# An antibody Fv against the flagellar chaperone FliS

A glutamate projects from a helix of FliS, its carboxylate set among leucines and an alanine, so that a binder approaching here meets a charge and a nonpolar surface side by side. FliS is a bacterial secretion chaperone for flagellin, and the binder is an antibody Fv. All structures and outcomes described here are computational predictions, and none has been measured.

Target sequence: MAYSNALSAYRETRIRTASQGQLVVMLYDEAVKQLDSALESLARTERDSRDPRFIEKINKSVVKAQEIVTELMASLDFDAGGEIASNLFSLYNWFNRELLQANIARDEKRIRAVRDQVDELRLAWHQAVAKTSAEASGKPSGGVNIAG

Starting Fv: VH: EVQLQESGPSLVKPSQTLSLTCSVTGDSSVAKRISWIRKFPGNKLEYMGYIILGGFIYYHPSLKSRISITRDTSKNQHYLQLSSVTTEDTATYYCANFYGTYWGEGTLVTVSA VL: DIVLTQSPATLSVTPGDSVSLSCRASQSVGSSLHWYQQKSHESPRLLIKYAYTLESGIPSRFSGSGSGTDFTLSINSVETEDFGMYFCQQRYSVPFTFGGGTKLEIK

Modelled complex:
């Protein structure tokens, strides 16, 4: 509840003061942060398998990451993006399914594989937004251009 | 077994273009995500750029006006071009997969008149 | 740019000693800090990824710790094949950067 309220409020503030691309970048940054938190808690669970607090932290962090991926998926522009938007939709869907299964199994390798791919997208979006900001000193660019 | 190998000239004159090829064998998925790194005399490492998921390309800002990273996925080859070289570009050049688990042997390129 | 400062620059030890190498980041890199070994005339070899995860095939005497800005590579009971250069690398934000290295040498 509190996390969901905080995310919504943060998103509303950024929409009013930042470009749409900056919102996407912030979502990716947070998704990677949540997956890293889950992976760190998994490592601590291996040291103390009787501490249920780390299990709960893992679950909360993975669910938060899934909520962010769902938001990214819901924001796709299929009219402007065509095949690229369809490929991203499939990839985001896979991320959420993989995270669900990997979290149930407490499978560090599978969670890390998703984390790494989300991070590659995060790097790509940071670069795209930086390029758009430099070009938008005169002409803003719309949409996401990810070759794939 | 995954292998990366750099090839190209070992000597380049100032103002010319340095051109290197990275050939990848053993795993075509590794060949899709390649980075270029160079090591200067004195053991300083510089990350020059990469190609990653979806074909996104990154160039180090200090090189952006002079660098080109391209690939030919049918040959599992990647190409580095660095134009307008100076003696400051003398270094050992490596290709590596993006995650750093596999590195080429490296090739020393000397820029000298 | 995120600057990584490694210390000490040189560490002289006898085989069998246990050592720690430091890497400090000028700003937080989370857990996106990686350690490489480079021996003379060889390419870099990944040892530790994401601050603490041992790469496949790396001996268990190597371990990593830290998060944020302060990171440590530890070698428990140094062996003769461990001498060489050690670099840290951050992959949190571009440009990705390396530390200046620590030379581990025989005393």
């Amino acid at each position: 509840m509190a996390y969901s309220n905080a995310l919504s409020a943060y998103r509303e503030t950024r929409i009013r003061t930042a470009s749409q691309g900056q919102l996407v970048v912030m979502l990716y940054d947070e998704a990677v942060k949540q997956l890293d938190s889950a992976l760190e808690s998994l490592a601590r669970t291996e040291r103390d398998s009787r501490d249920p607090r780390f299990i709960e932290k893992i679950n909360k962090s993975v669910v938060k990451a899934q909520e962010i991926v769902t938001e990214l998926m819901a924001s796709l522009d299929f009219d402007a993006g065509g095949e690229i938007a369809s490929n991203l939709f499939s990839l985001y869907n896979w991320f959420n399914r993989e995270l669900l299964q990997a979290n149930i199994a407490r499978d560090e390798k599978r969670i890390r594989a998703v984390r790494d791919q989300v991070d590659e997208l995060r790097l790509a979006w940071h670069q795209a937004v930086a390029k758009t900001s430099a070009e938008a000193s005169g002409k803003p660019s719309g949409g996401v251009n990810i070759a794939g | 077994e995954v292998q990366l190998q750099e090839s190209g000239p070992s000597l380049v004159k100032p103002s010319q273009t340095l051109s290197l090829t990275c050939s990848v064998t053993g795993d075509s998925s590794v060949a899709k995500r390649i980075s270029w790194i160079r090591k200067f005399p004195g053991n300083k490492l510089e990350y020059m750029g990469y190609i990653i998921l979806g074909g996104f390309i990154y160039y180090h800002p200090s090189l952006k006006s002079r660098i080109s990273i391209t690939r030919d996925t049918s040959k599992n080859q990647h190409y580095l071009q660095l134009s307008s070289v100076t003696t400051e570009d003398t270094a050992t050049y490596y290709c590596a997969n993006f995650y750093g688990t596999y590195w080429g042997e490296g090739t020393l390129v000397t820029v000298s008149a | 740019d995120i600057v990584l400062t490694q210390s000490p620059a040189t560490l002289s030890v006898t085989p069998g000693d246990s050592v720690s190498l430091s890497c400090r980041a000028s700003q937080s890199v989370g857990s996106s800090l990686h350690w490489y070994q480079q021996k003379s005339h060889e390419s870099p070899r990944l040892l530790i990824k994401y601050a603490y995860t041992l790469e496949s095939g790396i001996p268990s005497r190597f371990s990593g710790s830290g998060s944020g800005t302060d990171f440590t590579l530890s070698i428990n009971s140094v062996e003769t094949e461990d001498f060489g250069m050690y670099f840290c690398q951050q992959r949190y934000s571009v440009p990705f950067t390396f530390g200046g290295g620590t030379k581990l040498e025989i005393k």

Residues are numbered sequentially along each chain, not by an antibody numbering scheme. Antibody residues are labelled heavy-chain or light-chain, and the partners they contact belong to FliS.

The glutamate is target Glu120. In the starting model it forms a salt bridge with heavy-chain Arg33 and hydrogen bonds with heavy-chain Tyr99 and the backbone of heavy-chain Leu53. The light chain meets target Arg112, Arg115, Asp116, Arg122 and Leu123. Each candidate is made from the best design so far, called the reference, and is compared with it.

## Along the Glu120 helix

The first candidate, heavy-chain Phe56Gly/light-chain Ser32Arg, is predicted to be very harmful. In the reference, heavy-chain Phe56 of CDR-H2 rests against target Ala124, and light-chain Ser32 of CDR-L1 hydrogen bonds to Arg115. The candidate cannot be placed reliably on the target. Glycine removes a nonpolar surface and arginine brings a positive charge toward another, so either mutation could be responsible.

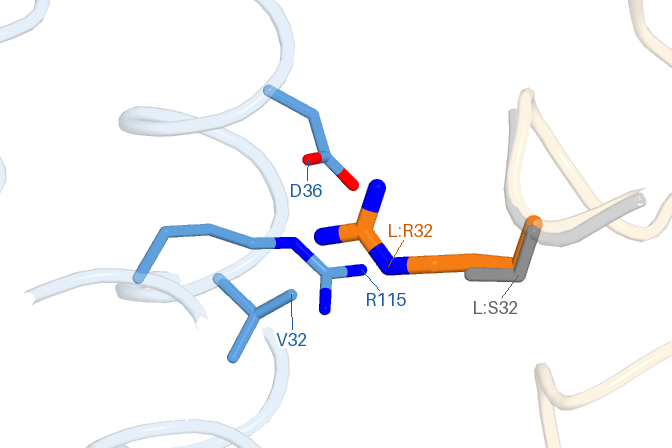
Light-chain Ser32Arg, laid onto the earlier design's pose near target Val32, Asp36 and Arg115, with the old side chain in gray, the new one in orange and target residues in blue. Throughout, dashed lines are the polar contacts of just the one model drawn; some don't hold up in repeat predictions, and the text doesn't count them.

With light-chain Phe96Leu, computed binding goes down. This CDR-L3 position touches target Leu123 with either side chain, but the surroundings shift. Heavy-chain Phe98 gains contact with Glu120 and Leu123, while light-chain Ser32 loses its hydrogen bond to Arg115 and light-chain Tyr50 loses contact with Arg112. Light-chain Lys49 also ends up near the like charge of Arg112. The larger ring may help hold the light chain in register.

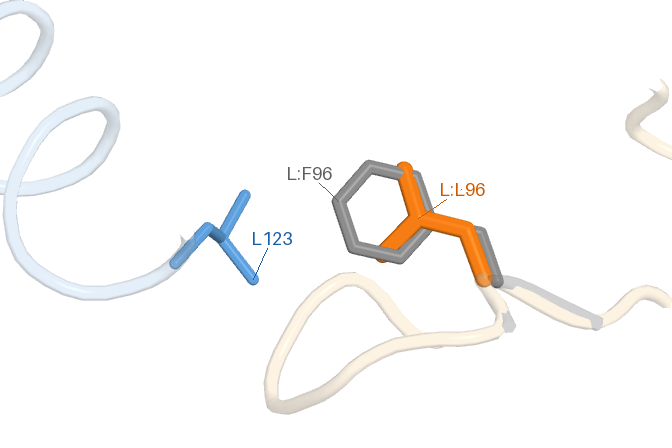
Light-chain Phe96Leu beside target Leu123, with the old binder laid onto the new pose.

Heavy-chain Tyr50Val is computed to be strongly unfavorable. The tyrosine, at the base of CDR-H2, only grazes target Leu123, yet with valine no dependable binding mode emerges. So slight a contact does not explain the loss. The ring may instead support neighboring side chains that do reach FliS.

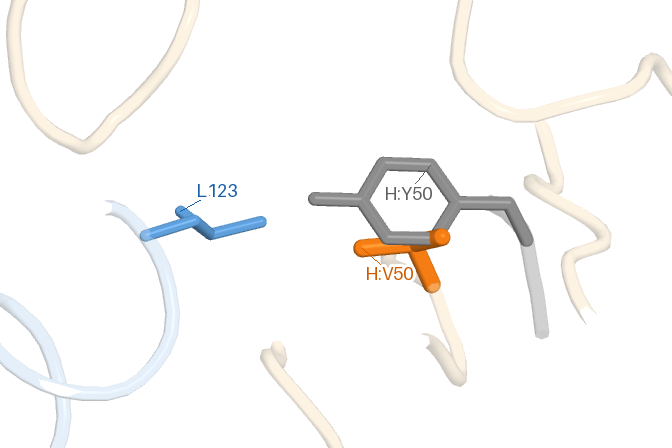
Heavy-chain Tyr50Val and target Leu123.

## CDR-H2 and CDR-L2

Computed binding falls steeply with heavy-chain Gly54Ile. The glycine, in CDR-H2, has no consistent partner on FliS, and the isoleucine version has no trustworthy pose. Isoleucine branches at its beta carbon, right beside the backbone, and may be hard to fit into a loop shaped around glycine.

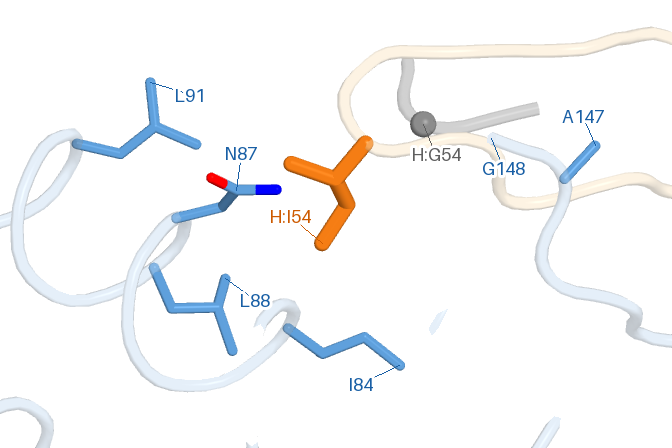
Heavy-chain Gly54Ile near target Ile84, Asn87, Leu88 and Leu91.

The pair heavy-chain Phe56Trp/light-chain Tyr50Met is predicted to be harmless, with no clear gain. Tryptophan keeps the contact with target Ala124 and extends to Val144 and Ile146. In CDR-L2, methionine still lies against Arg115 but gives up the tyrosine's contact with Arg112 and its hydrogen bond to Asp116. The bond from light-chain Ser32 to Arg115 also disappears. Added nonpolar contact may be offsetting lost polar contact, and the reference stays as it is.

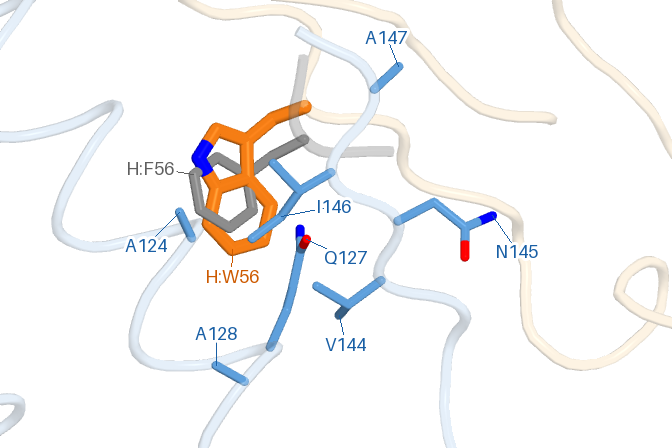
Heavy-chain Phe56Trp near target Ala124, Val144 and Ile146.

Heavy-chain Gly54Ile/light-chain Tyr52Phe is computed to be unfavorable. Light-chain Tyr52, in CDR-L2, only brushes target Leu39, Glu40, Ala43 and Arg112, and phenylalanine removes its hydroxyl. The modelled placement of the candidate is uncertain. Since the isoleucine is predicted to be damaging alone, this result says little about the hydroxyl.

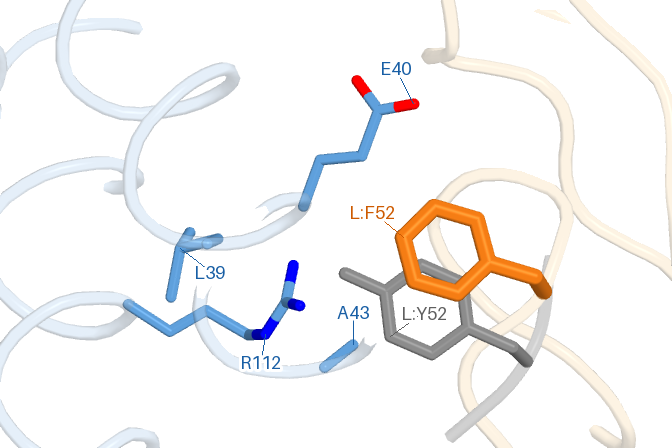
Light-chain Tyr52Phe near target Leu39, Glu40, Ala43 and Arg112.

## Glu120 and its surroundings

Heavy-chain Arg33Tyr sends computed binding sharply down. The CDR-H1 arginine lies along target Glu120 and pairs with its carboxylate, and with tyrosine the model finds no convincing complex. Tyrosine can donate a hydrogen bond but offers no positive charge. This single mutation suggests that the salt bridge anchors the interface.

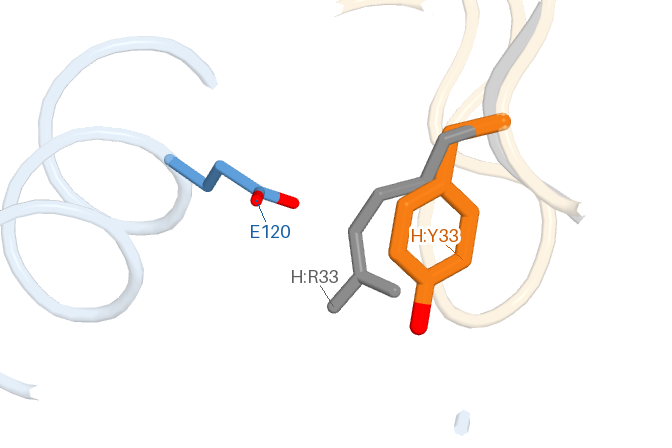
Heavy-chain Arg33Tyr, laid onto the earlier design's pose beside target Glu120.

Heavy-chain Leu53Met/Gly54Leu is predicted to be helpful. Methionine keeps the backbone hydrogen bond to target Glu120 and the contacts with Glu120 and Leu121, and it also reaches Leu91 and Gln117. Leucine settles against Asn87 and Leu91, where glycine had no steady contact. Elsewhere, heavy-chain Phe98 now touches Glu120 and light-chain Val94 touches Gln127.

CDR-H2 thus appears to cover more of a largely nonpolar patch, although the credit cannot be divided between the mutations. Leucine branches farther from the backbone than isoleucine, which may be why it is accommodated, but the neighboring methionine could also matter. This candidate becomes the reference.

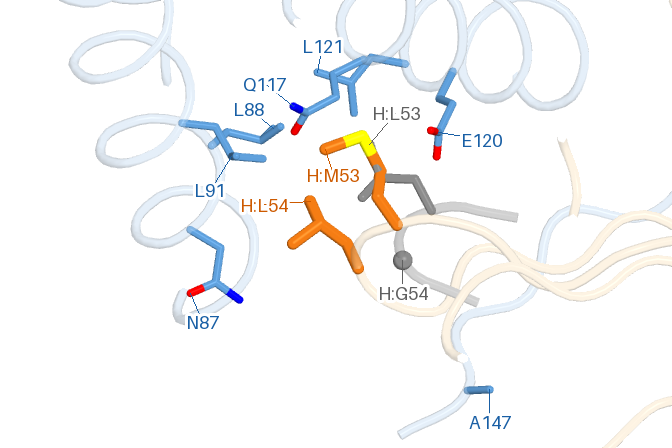
Heavy-chain Leu53Met/Gly54Leu among target Asn87, Leu91, Gln117, Glu120 and Leu121.

In CDR-H3, heavy-chain Phe98Leu/Tyr99Phe is computed to be highly unfavorable. In the reference, the phenylalanine lies against target Glu120, while the tyrosine contacts Asp116 and hydrogen bonds to Glu120. The candidate loses a ring at one position and a hydroxyl at the next, and it has no reliable pose. Both changes disturb the surroundings of the glutamate, and their effects cannot be separated.

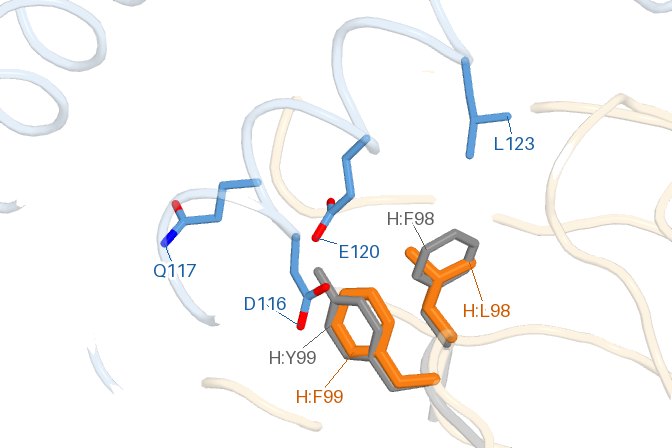
Heavy-chain Phe98Leu/Tyr99Phe, laid onto the earlier design's pose near target Asp116, Gln117, Glu120 and Leu123.

For heavy-chain Arg33Thr/Phe98Tyr, the prediction is a large loss of binding. Both original residues touch target Glu120, and the model cannot settle on a complex once they are replaced. Threonine is short and neutral, so it cannot reproduce the salt bridge. That alone could account for the result, leaving the effect of the added hydroxyl at heavy-chain position 98 unknown.

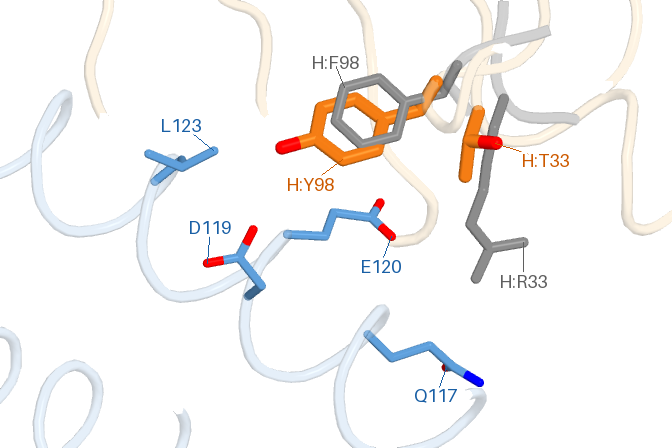
Heavy-chain Arg33Thr/Phe98Tyr near target Gln117, Asp119, Glu120 and Leu123.

Heavy-chain Tyr99Ala/light-chain Tyr50Lys is predicted to do severe harm. In the reference, these tyrosines both meet target Asp116, the heavy-chain one through packing and the light-chain one through a hydrogen bond. No credible pose remains to inspect. Alanine probably leaves a gap beside Asp116 and Glu120. Lysine could in principle pair with the aspartate, but it would also sit near the positive charges of Arg112 and Arg115.

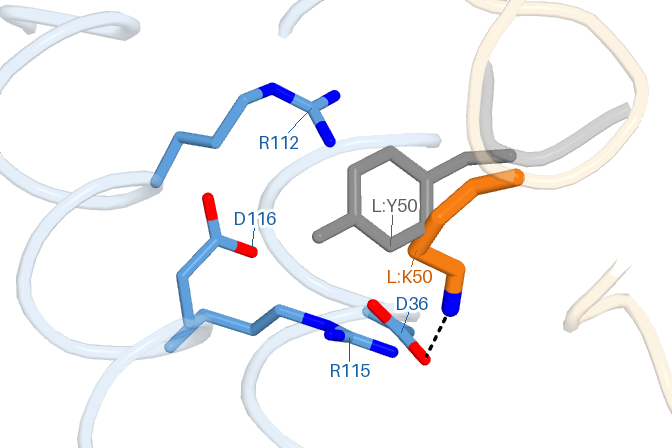
Light-chain Tyr50Lys near target Asp36, Arg112, Arg115 and Asp116.

Computed binding drops a long way with heavy-chain Arg33Gln/light-chain Phe96Tyr. Glutamine keeps hydrogen-bond donors but lacks the charge that pairs with target Glu120, and tyrosine adds a polar group to the ring that meets Leu123. The candidate's position on FliS is unresolved. The light-chain mutation may contribute, but every neutral replacement for heavy-chain Arg33 so far accompanies a large predicted loss.

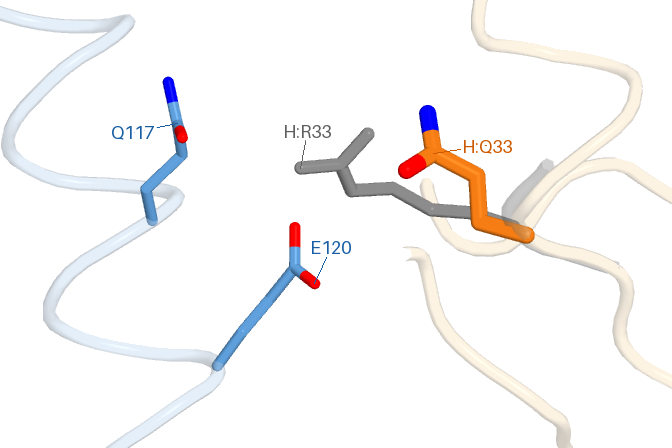
Heavy-chain Arg33Gln, laid onto the earlier design's pose near target Gln117 and Glu120.

## The flanks of the site

With heavy-chain Leu54Phe/light-chain Val94Thr, computed binding goes up. Phenylalanine retains the contacts with target Asn87 and Leu91 and adds Leu88 and Leu121. In CDR-L3, threonine loses the valine's contact with Gln127 and finds no regular partner. Light-chain Tyr52, meanwhile, now lies against Glu40 and hydrogen bonds to its backbone.

A broad ring that is unbranched at the beta carbon suits a cluster of leucines, making phenylalanine the likelier contributor, though neither mutation is tested alone. Both are carried into the new reference.

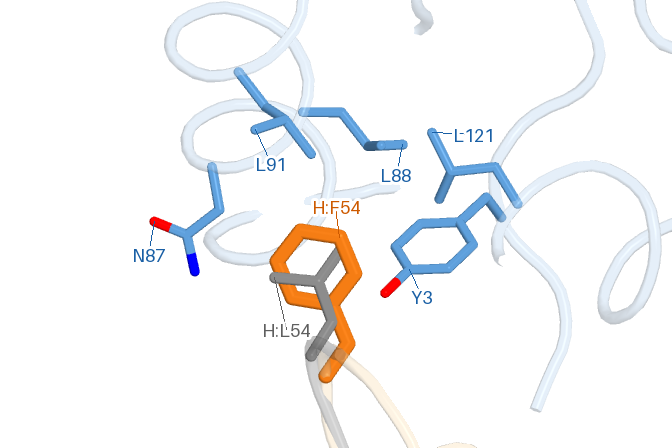
Heavy-chain Leu54Phe with target Asn87, Leu88, Leu91 and Leu121.

Heavy-chain Tyr58Asn/light-chain Tyr52Glu is predicted to be harmful. The asparagine, in CDR-H2, preserves the contact with target Gln127 and adds a hydrogen bond to it. The glutamate gives up the tyrosine's packing and hydrogen bond at Glu40 and places a negative charge near that acidic residue. Light-chain Ser32 also loses its bond to Arg115. Repulsion and lost light-chain contacts plausibly outweigh anything the asparagine provides.

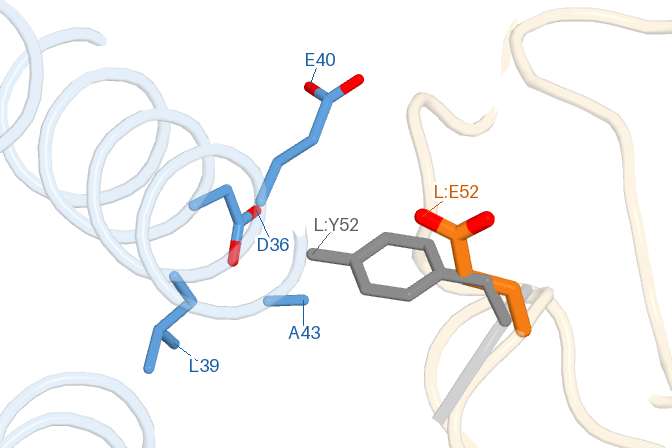
Light-chain Tyr52Glu near target Asp36, Leu39, Glu40 and Ala43.

Light-chain Tyr92Trp is computed to be favorable. The backbone hydrogen bond from this CDR-L3 position to target Arg122 survives, and the indole now packs against Asp29, Val32, Lys33 and Arg122. Although most of these partners are charged, lysine and arginine have long aliphatic stems on which a flat ring can rest. The gain belongs to this one mutation and probably reflects the broader contact. The tryptophan joins the reference.

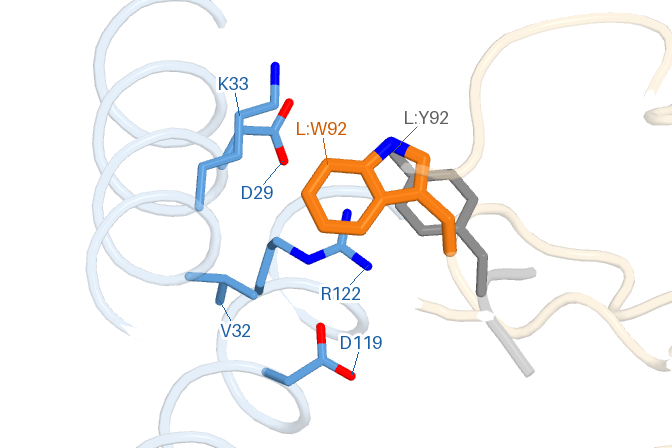
Light-chain Tyr92Trp with target Asp29, Val32, Lys33 and Arg122.

## The heavy-chain loops from Asp116 to Gln127

Heavy-chain Phe56Trp/Tyr99His leaves computed binding essentially unchanged. In the current reference, heavy-chain Phe56 touches target Ala6, Leu7 and Tyr10 as well as Ala124. Tryptophan keeps Ala124 but trades the others for Leu121 and Ile146, while heavy-chain Phe54 loses its contact with Leu121. Histidine still rests on Asp116 but makes no hydrogen bond to Glu120. That bond therefore seems dispensable in this setting, where a ring remains in place. The reference is retained.

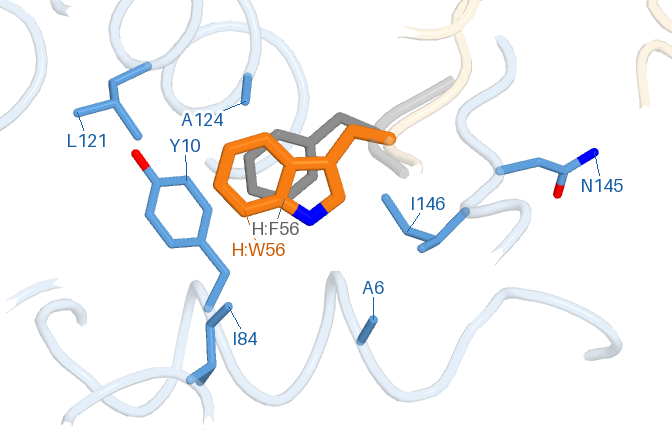
Heavy-chain Phe56Trp near target Ala6, Tyr10, Leu121, Ala124 and Ile146.

Heavy-chain Ile52Tyr is computed to be very unfavorable. The CDR-H2 isoleucine packs against target Glu120, whereas tyrosine instead touches Ala124 and hydrogen bonds to Gln127. Heavy-chain Phe54 loses contact with Leu91, and heavy-chain Phe56 with Leu7. The longer side chain apparently unsettles the loop, and its new hydrogen bond does not make up for the lost packing.

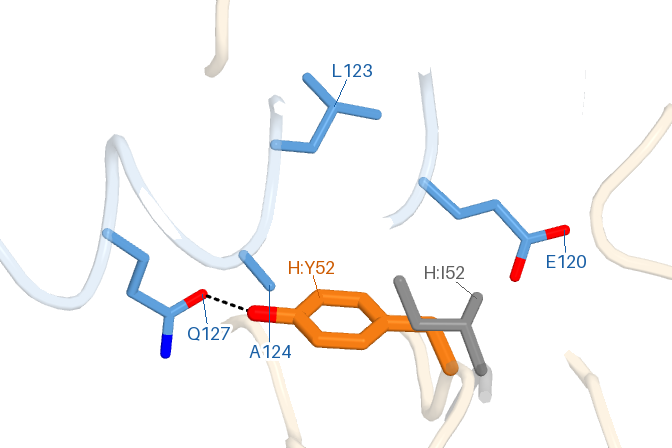
Heavy-chain Ile52Tyr near target Glu120, Leu123, Ala124 and Gln127.

## The resulting Fv

The best design carries heavy-chain Leu53Met/Gly54Phe and light-chain Tyr92Trp/Val94Thr. It is predicted to bind far better than the starting Fv, and its interface is modelled with confidence.

Resulting sequences: VH: EVQLQESGPSLVKPSQTLSLTCSVTGDSSVAKRISWIRKFPGNKLEYMGYIIMFGFIYYHPSLKSRISITRDTSKNQHYLQLSSVTTEDTATYYCANFYGTYWGEGTLVTVSA VL: DIVLTQSPATLSVTPGDSVSLSCRASQSVGSSLHWYQQKSHESPRLLIKYAYTLESGIPSRFSGSGSGTDFTLSINSVETEDFGMYFCQQRWSTPFTFGGGTKLEIK

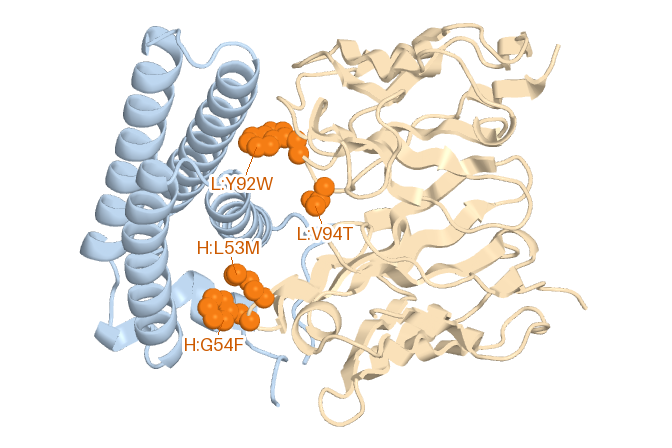
The whole final complex, with FliS in pale blue, the Fv in pale orange and the side chains that differ from the start as orange spheres.

## What FliS wants from a binder

At the center, the predictions favor arginine at heavy-chain position 33, paired with target Glu120. Around it they favor keeping the compact heavy-chain Ile52, heavy-chain Phe98 and a ring at heavy-chain position 99. Heavy-chain Tyr50 and light-chain Phe96, both near target Leu123, are best left aromatic.

On the flanks, the predictions favor broad nonpolar contact. Methionine and phenylalanine at heavy-chain positions 53 and 54 together cover the patch formed by target Leu88, Leu91 and Leu121, and an aromatic residue at heavy-chain position 56 covers Ala124. Tryptophan at light-chain position 92 spans target Val32, Lys33 and Arg122. Neutral hydrogen-bonding side chains at light-chain positions 32, 50 and 52 suit the mixed charges of target Arg115, Asp116 and Glu40.

The predictions disfavor a neutral residue in place of heavy-chain Arg33, isoleucine at heavy-chain position 54 and tyrosine at heavy-chain position 52. With less certainty, since each comes from a paired mutation, they also argue against positive charges near target Arg112 and Arg115 and a negative charge beside Glu40.